The starting design is a nanobody directed at a class 3 adenylate cyclase from Variovorax, possibly a single domain of the enzyme.

Target sequence: MADSSNFPDVLFFIPDIGGFTKFISETEITHSQHIIRELLELLVDSNEIGLEVSEFEGDAVLFFCTTPPTLEELLGQAKKMFLNFHLHLKEKEKGRMCQCGACARMHQLTLKFIAHSGPASTMDIKGHSKFIGKSVIVAHRLLKNTVPAAEYLLVTQETLERLNSRQAPPISFESGSCRYDEIGEVPYRHHSMACYLDELQA

Starting nanobody: QVQLQESGGGLVQAGGSLRLSCAASGSNTSNHVMGWYRQAPGKEREFVAAINSDEATSYADSVKGRFTISRDNAKNTVYLQMNSLKPEDTAVYYCAVRLKDEPGGEYWGQGTQVTVSS

Computed backbone of the complex, before any changes:
Amino acid sequence: MADSSNFPDVLFFIPDIGGFTKFISETEITHSQHIIRELLELLVDSNEIGLEVSEFEGDAVLFFCTTPPTLEELLGQAKKMFLNFHLHLKEKEKGRMCQCGACARMHQLTLKFIAHSGPASTMDIKGHSKFIGKSVIVAHRLLKNTVPAAEYLLVTQETLERLNSRQAPPISFESGSCRYDEIGEVPYRHHSMACYLDELQA
Amino acid sequence: QVQLQESGGGLVQAGGSLRLSCAASGSNTSNHVMGWYRQAPGKEREFVAAINSDEATSYADSVKGRFTISRDNAKNTVYLQMNSLKPEDTAVYYCAVRLKDEPGGEYWGQGTQVTVSS
């Protein structure tokens, strides 16, 4: 039996833009490309806890790191990206003189975050490194879950056990789980991000 | 614009079974999360089960192993199979759909009464 202890633990952190497919299908291609590129660059530029970019995945960024943060650092990072994301959308909408489909629909975009940690390995192809294995698969399956909100931070139990703090999550992190065929049950905590939108009105 | 209609509720003895159905109309729900919630008298509405577009499922701890959620996308319908019913399961059961990635895109059925006698 292969021993997975030879693979280092990796935190995968995926900010994912909701409503992206509808947005690009209903807007002018040139404007939508600029808006999406700006949002993805903003997510990368908001990184304050040493995350590295593995891939850009259309409507998401796959970040990773091998030095685990604390839960507080991870939530702070998600909050920074979330507030910057929505501030950008608000400012872009107010500053536009254009009434094209892209400008009219920016308020429909949402942001959610998936955090999953576990052993992972990489494959290098012509200088491009790609994570493979169960842990990165689970992180991506979690983008489709059952959380009853549009904007949240989801942190798996495996991540909580690996973070640089073993303290119990705050009560605002609600328990949940999702069962996926061939993977099984994936327990997690989730924290609503929508309450932080009030901070943009001040 | 999604309309949800529950059926299958009723009175049953402890240890018995019921199957709830929730038919959706007005929009296709195959890409969305469908769920069941319940509310007993004097209590807050609580989560029971949910199923997403990939048929990944979630259950409240109080019903795991006894209840099974499933969906039939061809009929735009979600089901809740409730086995080993207990008096504590007595509640009004609501079907809900949450539209993927839409804030405030949540629709509820009218509810169906489930009463489990001891």

Residues are numbered sequentially along each chain, not by an antibody scheme. Nothing here is measured in a lab: every structure and every outcome comes from computational prediction.

The binder sits across a target loop running from Lys144 to Glu151. Its Val33 (CDR1) and Ala50 (CDR2) rest against target Thr146. Also in CDR2, Asn52 and Asp54 engage Lys144, Ala56 lies against Tyr180, Thr57 pairs backbone to backbone with Arg179, and Ser58 hydrogen-bonds to Thr146 and the Ser177 backbone. Framework Lys64 forms a salt bridge with target Glu185. In CDR3, Arg98 meets target Val147 and Pro148, Lys100 sits near the like-charged Lys144, Asp101 reaches Gly18 and Lys112, and Pro103 covers Thr110 and Ala150.

Applied to this binder, p.Thr29Gln is predicted to be beneficial for binding. Neither side chain holds a steady contact from this CDR1 position, so the effect is presumably indirect. Binder Asn52 and Lys100 gain hydrogen bonds to target Asn145, and Lys100 also bonds to the Val147 backbone. The salt bridge from binder Asp54 to Lys144 goes, as does Pro103's contact with Ala150. This variant becomes the baseline, the design against which new swaps are judged.

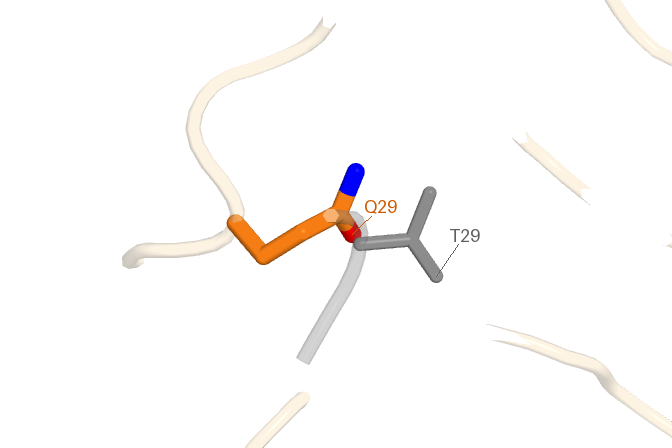
The p.Thr29Gln swap, with no target residue near enough to draw; in close-ups the old side chain is gray, the new one orange and the target blue. Only one of the repeated predictions is pictured each time, with dashes for its possible hydrogen bonds; some don't hold up in repeat predictions, and the text doesn't count them.

For the p.Val33Ile variant, the interface is predicted to bind worse. Both residues lie against target Thr146, and isoleucine's extra carbon adds no new partner. The contacts do not explain the loss, and the baseline stays.

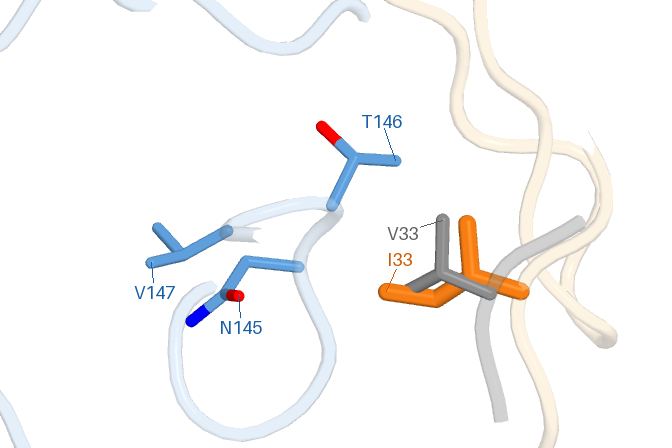
The p.Val33Ile swap beside target Asn145, Thr146 and Val147.

Variant p.Asn31Gln gives a large predicted affinity loss. In CDR1, Asn31 only grazes target Lys144, and the longer glutamine finds no steady partner. The Asp54 salt bridge returns, but the hydrogen bonds just gained by binder Asn52 and Lys100 disappear. Position 31 may therefore influence how the neighboring loops settle. The swap is dropped.

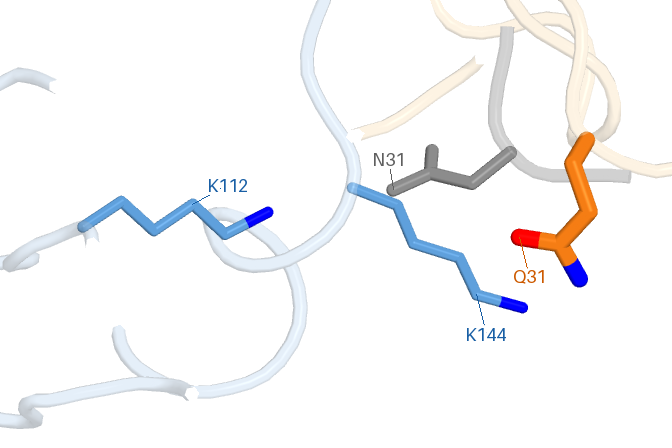
The p.Asn31Gln swap with target Lys112 and Lys144.

The combination p.Val33Ile/p.Asp101Glu/p.Gly104Arg is predicted to benefit binding. Ile33 still rests on target Thr146, while position 101 moves from target Gly18 and Gly19 to Lys22, leaving those glycines to binder Pro103. Where Gly104 had no steady contact, arginine lies along Thr110, hydrogen-bonds to the Gln108 backbone and forms a salt bridge with Glu151. Elsewhere, binder Lys100 loses its hydrogen bonds and Asp54 regains Lys144.

Since Ile33 was unfavorable alone, the CDR3 swaps are the likelier source of the gain, though their shares cannot be separated here. All three enter the baseline.

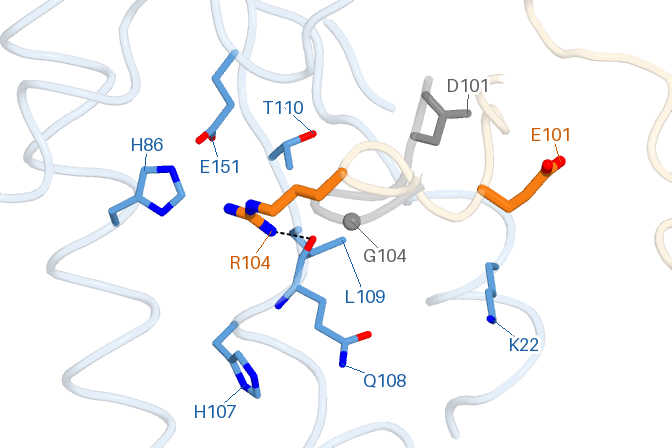
The p.Asp101Glu/p.Gly104Arg swaps, with the old binder laid onto the new pose, near target Lys22, Gln108, Thr110 and Glu151.

For p.Ser53Asn/p.Arg98Lys, the modelled interface binds worse. Asn53 gives up serine's faint contact with target Lys144, while Lys98 lies against Pro148 and Ala149 as arginine did. Binder Arg104 gains a bond to the Leu109 backbone, but Glu102 loses its salt bridge with target Lys22. That lost charge pair may contribute, although neither swap can be singled out. Neither is kept.

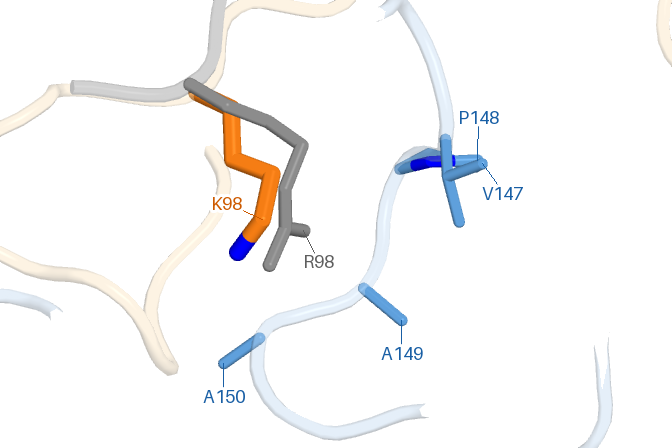
The p.Arg98Lys swap beside target Val147 to Ala150.

Variant p.Asn31Val/p.Ala56Leu/p.Arg98Gln brings a large drop in predicted affinity. The binder can no longer be placed reliably, so its new contacts are unknown. Leucine may crowd the spot where Ala56 met target Tyr180, and glutamine shortens and neutralizes the side chain that covered Pro148 and Ala149. Valine replaces a residue that only brushed Lys144. The cause is unresolved, and the baseline stands.

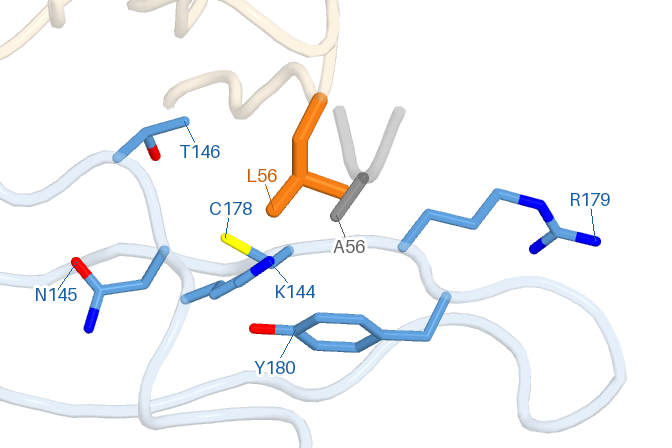
The p.Ala56Leu swap near target Lys144 to Thr146 and Cys178 to Tyr180.

Applied to the baseline, p.Ala50Pro is predicted to be strongly detrimental. Proline still touches target Thr146, but binder Ser58 loses its hydrogen bond to that residue. Arg98 trades packing against Pro148 for a bond to its backbone, and Arg104 lets go of Gln108. Proline restricts the backbone and has no amide hydrogen, so it plausibly distorts the strand leading into CDR2. Ala50 stays.

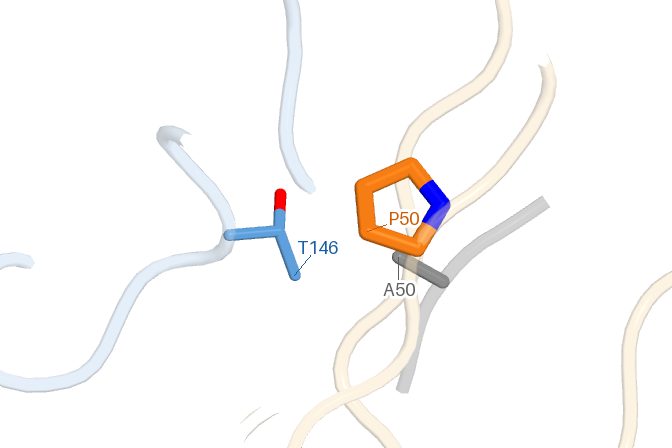
The p.Ala50Pro swap against target Thr146.

The p.Asp54Ser/p.Thr57Ile variant is predicted to bind far worse. Ser54 cannot form aspartate's salt bridge with target Lys144, while Ile57 preserves the backbone pairing with Arg179. Binder Ala56 gains contact with Cys178, but Glu55 comes close to the like-charged target Asp181, and the Arg98 contact with Pro148 and Arg104 bond to Gln108 are lost. An earlier variant improved while losing the same salt bridge, so the wider shift may matter more. Both swaps are set aside.

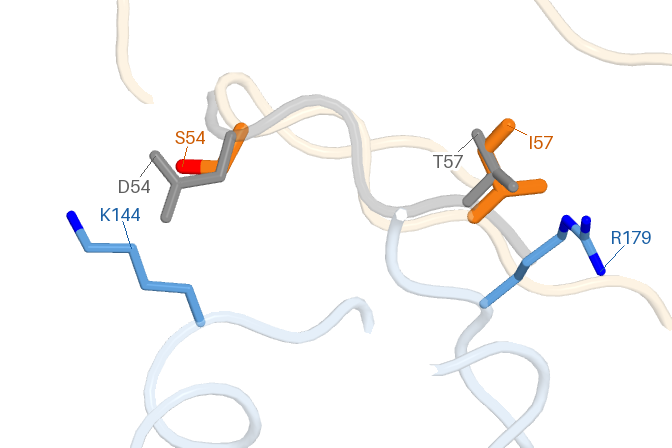
The p.Asp54Ser/p.Thr57Ile swaps with target Lys144 and Arg179.

Variant p.Arg104Tyr yields a steep loss of predicted affinity. Tyrosine lies against target Thr110 and Ala150 and hydrogen-bonds to Glu151, but the salt bridge and the bond to the Gln108 backbone are gone. Binder Pro103 also slips off Gly18. As a lone swap, this supports a real role for Arg104: the site seems to want a long, positive hydrogen-bond donor, which an aromatic ring cannot replace. Arginine is retained.

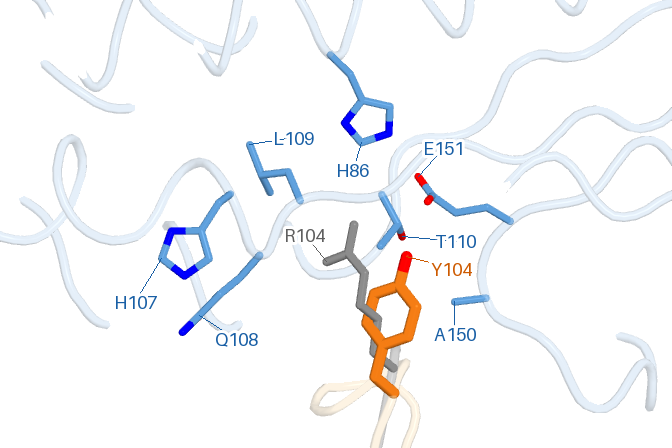
The p.Arg104Tyr swap among target His107 to Thr110, Ala150 and Glu151.

Together, p.Asp54Glu/p.Arg98Gln/p.Glu102Asn are predicted to be highly detrimental. Glu54 keeps the salt bridge to target Lys144. Gln98 bonds to the Ala149 backbone but no longer covers Pro148, which binder Tyr37 now touches. Neutral Asn102 loses the salt bridge to Lys22 and finds no substitute. Positions 98 and 102 are thus the stronger suspects, and none of the swaps is adopted.

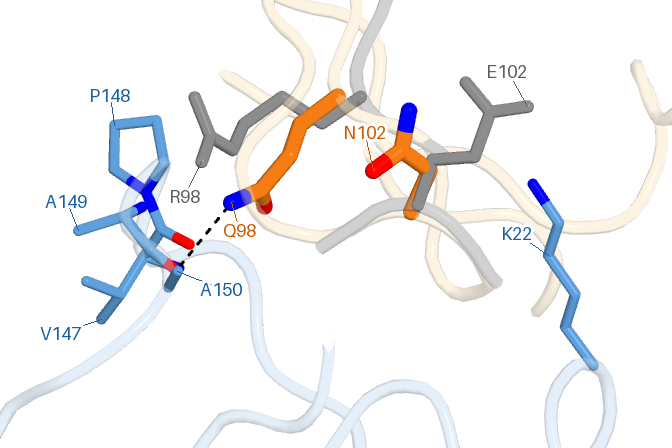
The p.Arg98Gln/p.Glu102Asn swaps with target Lys22 and Val147 to Ala150.

For p.Ala56Tyr/p.Thr57Tyr/p.Glu101Pro, predicted binding is far worse, and no dependable pose emerges. Bulky rings replace the small residues that lay along target Arg179 and Tyr180, while proline constrains CDR3 where glutamate reached Lys22. Either crowding or loop distortion could be responsible. The baseline is unchanged.

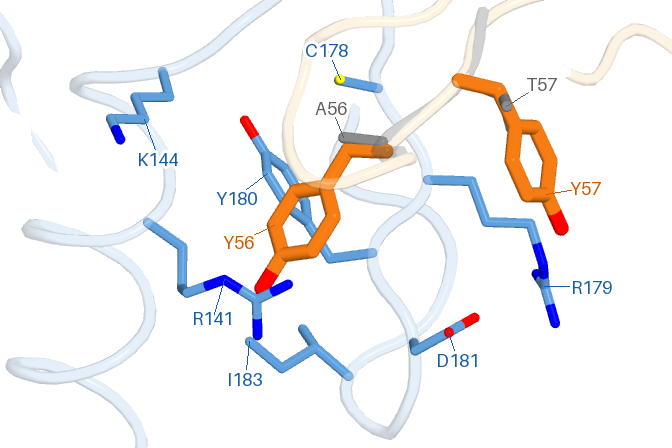
The p.Ala56Tyr/p.Thr57Tyr swaps, laid onto the earlier design's pose, near target Cys178 to Asp181.

Variant p.Asn31Ile/p.Lys100Glu gives a predicted affinity gain. Binder Lys100 sat at the edge of target Lys144, a positive charge beside another, and glutamate turns that into a salt bridge. Binder Ser53 now hydrogen-bonds to Lys144 too, while Asp54 releases it. Ile31 has no steady contact, so the charge reversal is the more natural explanation, although it is not tested alone. Both swaps join the baseline.

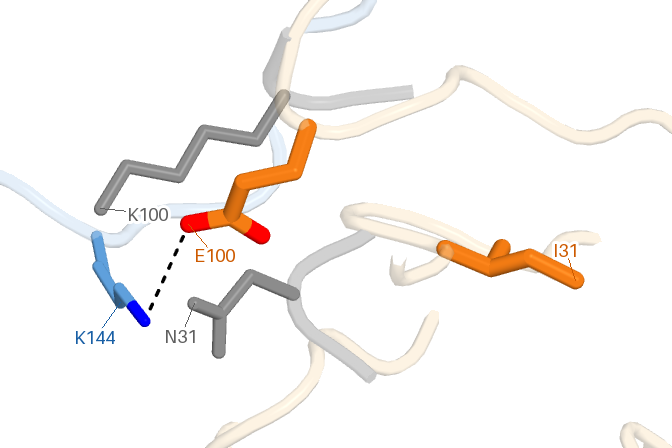
The p.Asn31Ile/p.Lys100Glu swaps with target Lys144.

The set p.Thr57Asp/p.Ser58Gly/p.Glu106Asp is predicted to harm binding severely. Asp57 keeps the backbone pairing with target Arg179 and adds a salt bridge to it, and position 106 remains marginal to Pro148. Gly58, however, cannot make serine's hydrogen bonds to Thr146 and Ser177. Binder Asn52, Arg98 and Glu101 also lose contacts, while Tyr37 and Asp54 gain some. The new charge pairs apparently do not offset these losses, and the set is dropped.

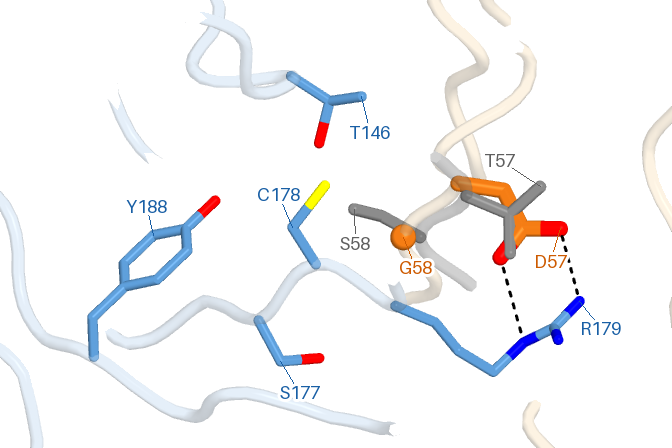
The p.Thr57Asp/p.Ser58Gly swaps near target Thr146, Ser177 to Arg179 and Tyr188.

For the p.Ser58Tyr variant, the interface is expected to bind worse. The ring settles against target Gly176 and Ser177, and binder Ala56 picks up Cys178, but serine's hydrogen bonds vanish. A short hydroxyl side chain can link the Thr146 loop to the Ser177 strand, whereas tyrosine's hydroxyl probably sits too far out. Ser58 stays.

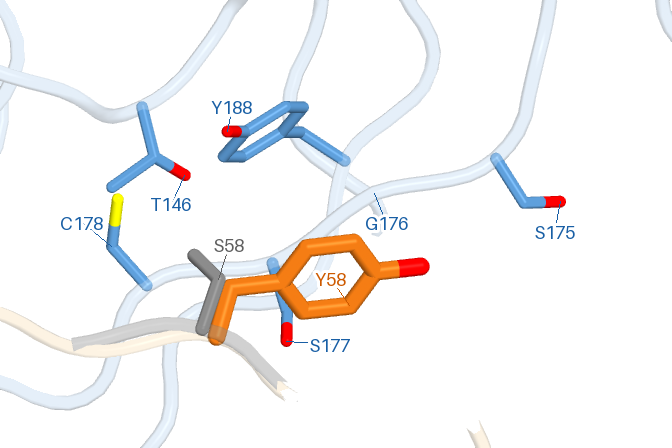
The p.Ser58Tyr swap beside target Thr146 and Ser175 to Cys178.

Variant p.Ser58Ile/p.Arg98Lys produces a large predicted affinity loss, with no trustworthy placement of the binder. Isoleucine puts a branched, nonpolar group where serine bonded to target Thr146 and Ser177, and lysine removes arginine's flat guanidinium group near Pro148 and Ala149. Either could contribute, and neither is carried forward.

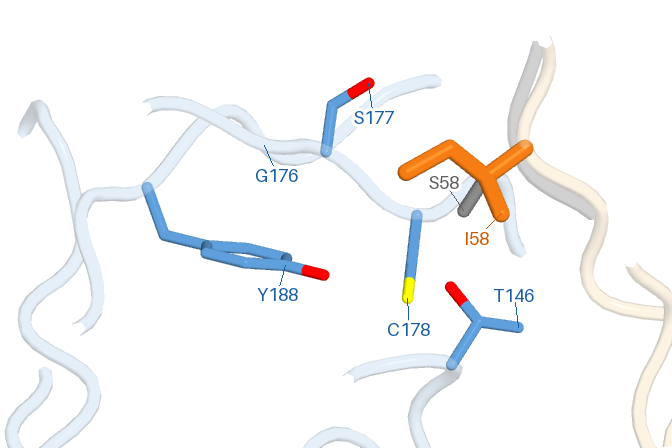
The p.Ser58Ile swap near target Thr146, Gly176 to Cys178 and Tyr188.

Applied together, p.Ser58Val/p.Pro103Asn are predicted to be very damaging, again leaving the pose uncertain. Valine is closer to serine in size but also lacks its hydroxyl. Asparagine replaces the rigid ring that fitted against target Gly18, Gly19 and Thr110, which may loosen CDR3. The baseline holds.

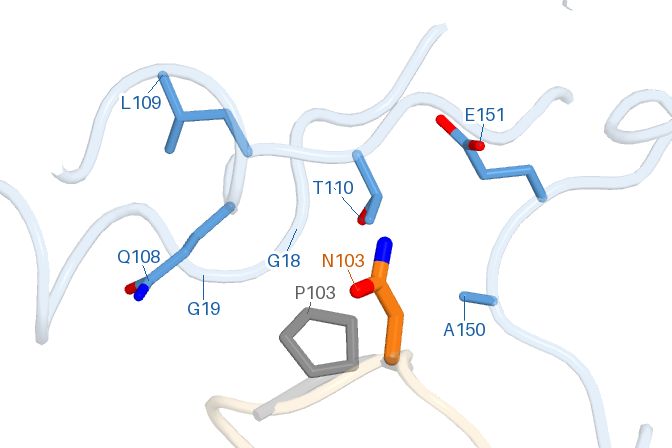
The p.Pro103Asn swap, laid onto the earlier design's pose, near target Gly18, Gly19 and Thr110.

For p.Ser58Tyr/p.Pro103Arg, the computed binding is far worse, and the binder finds no reliable position. Tyr58 alone cost less and kept a pose, which points to Arg103 as an added burden. A long, charged side chain probably fits poorly where proline lay close against the target's glycines. The pair is not kept.

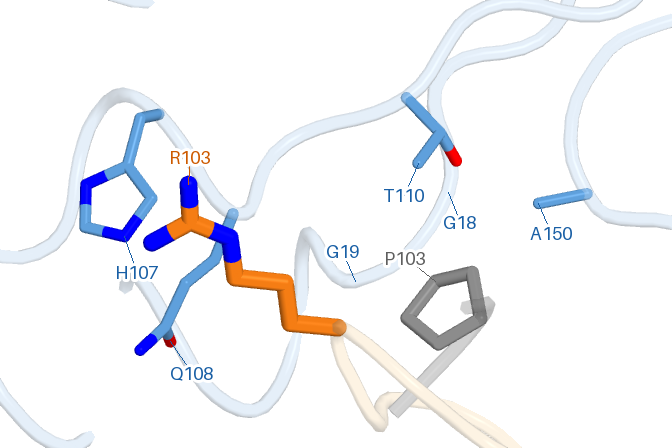
The p.Pro103Arg swap, laid onto the earlier design's pose, near target Gly18, Gly19, Gln108 and Thr110.

The best design overall carries p.Thr29Gln/p.Asn31Ile/p.Val33Ile/p.Lys100Glu/p.Asp101Glu/p.Gly104Arg. It is predicted to bind far better than the start, with a confidently modelled interface.

Final nanobody: QVQLQESGGGLVQAGGSLRLSCAASGSNQSIHIMGWYRQAPGKEREFVAAINSDEATSYADSVKGRFTISRDNAKNTVYLQMNSLKPEDTAVYYCAVRLEEEPRGEYWGQGTQVTVSS

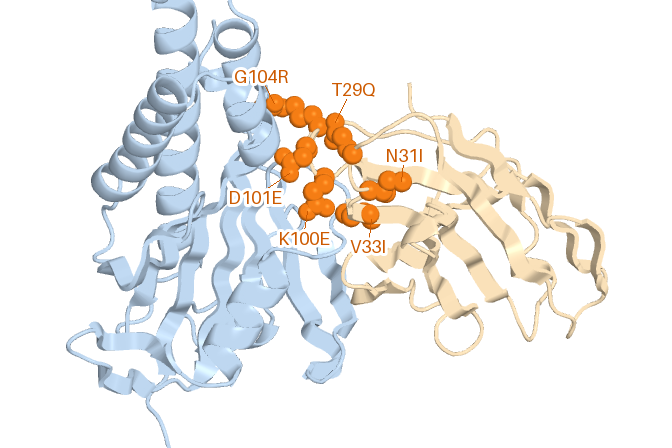
The final complex, with the target pale blue, the binder pale orange and side chains that differ from the start as orange spheres.

The predictions favor a CDR3 whose charges complement this target: Glu100 facing target Lys144, Glu101 and Glu102 beside Lys22, and Arg104 pairing with Glu151 while bonding to the backbone from His107 to Leu109. They also favor compact Pro103 against Gly18, Gly19 and Thr110, and Arg98 over Pro148 and Ala149. Of these, only Arg104 is tested by a lone swap.

In CDR2, they favor small side chains: Ala50 against target Thr146, Ala56 against Tyr180, and above all the Ser58 hydroxyl linking Thr146 to Ser177, with Thr57 pairing along the Arg179 backbone. The features to avoid, on these predictions, are proline at binder position 50, tyrosine at 104, loss of serine at 58, and probably added bulk at 56 or 103 and a positive charge beside target Lys144. CDR1 positions 29 and 31 deserve care as well, since they shift predicted binding with little or no direct contact.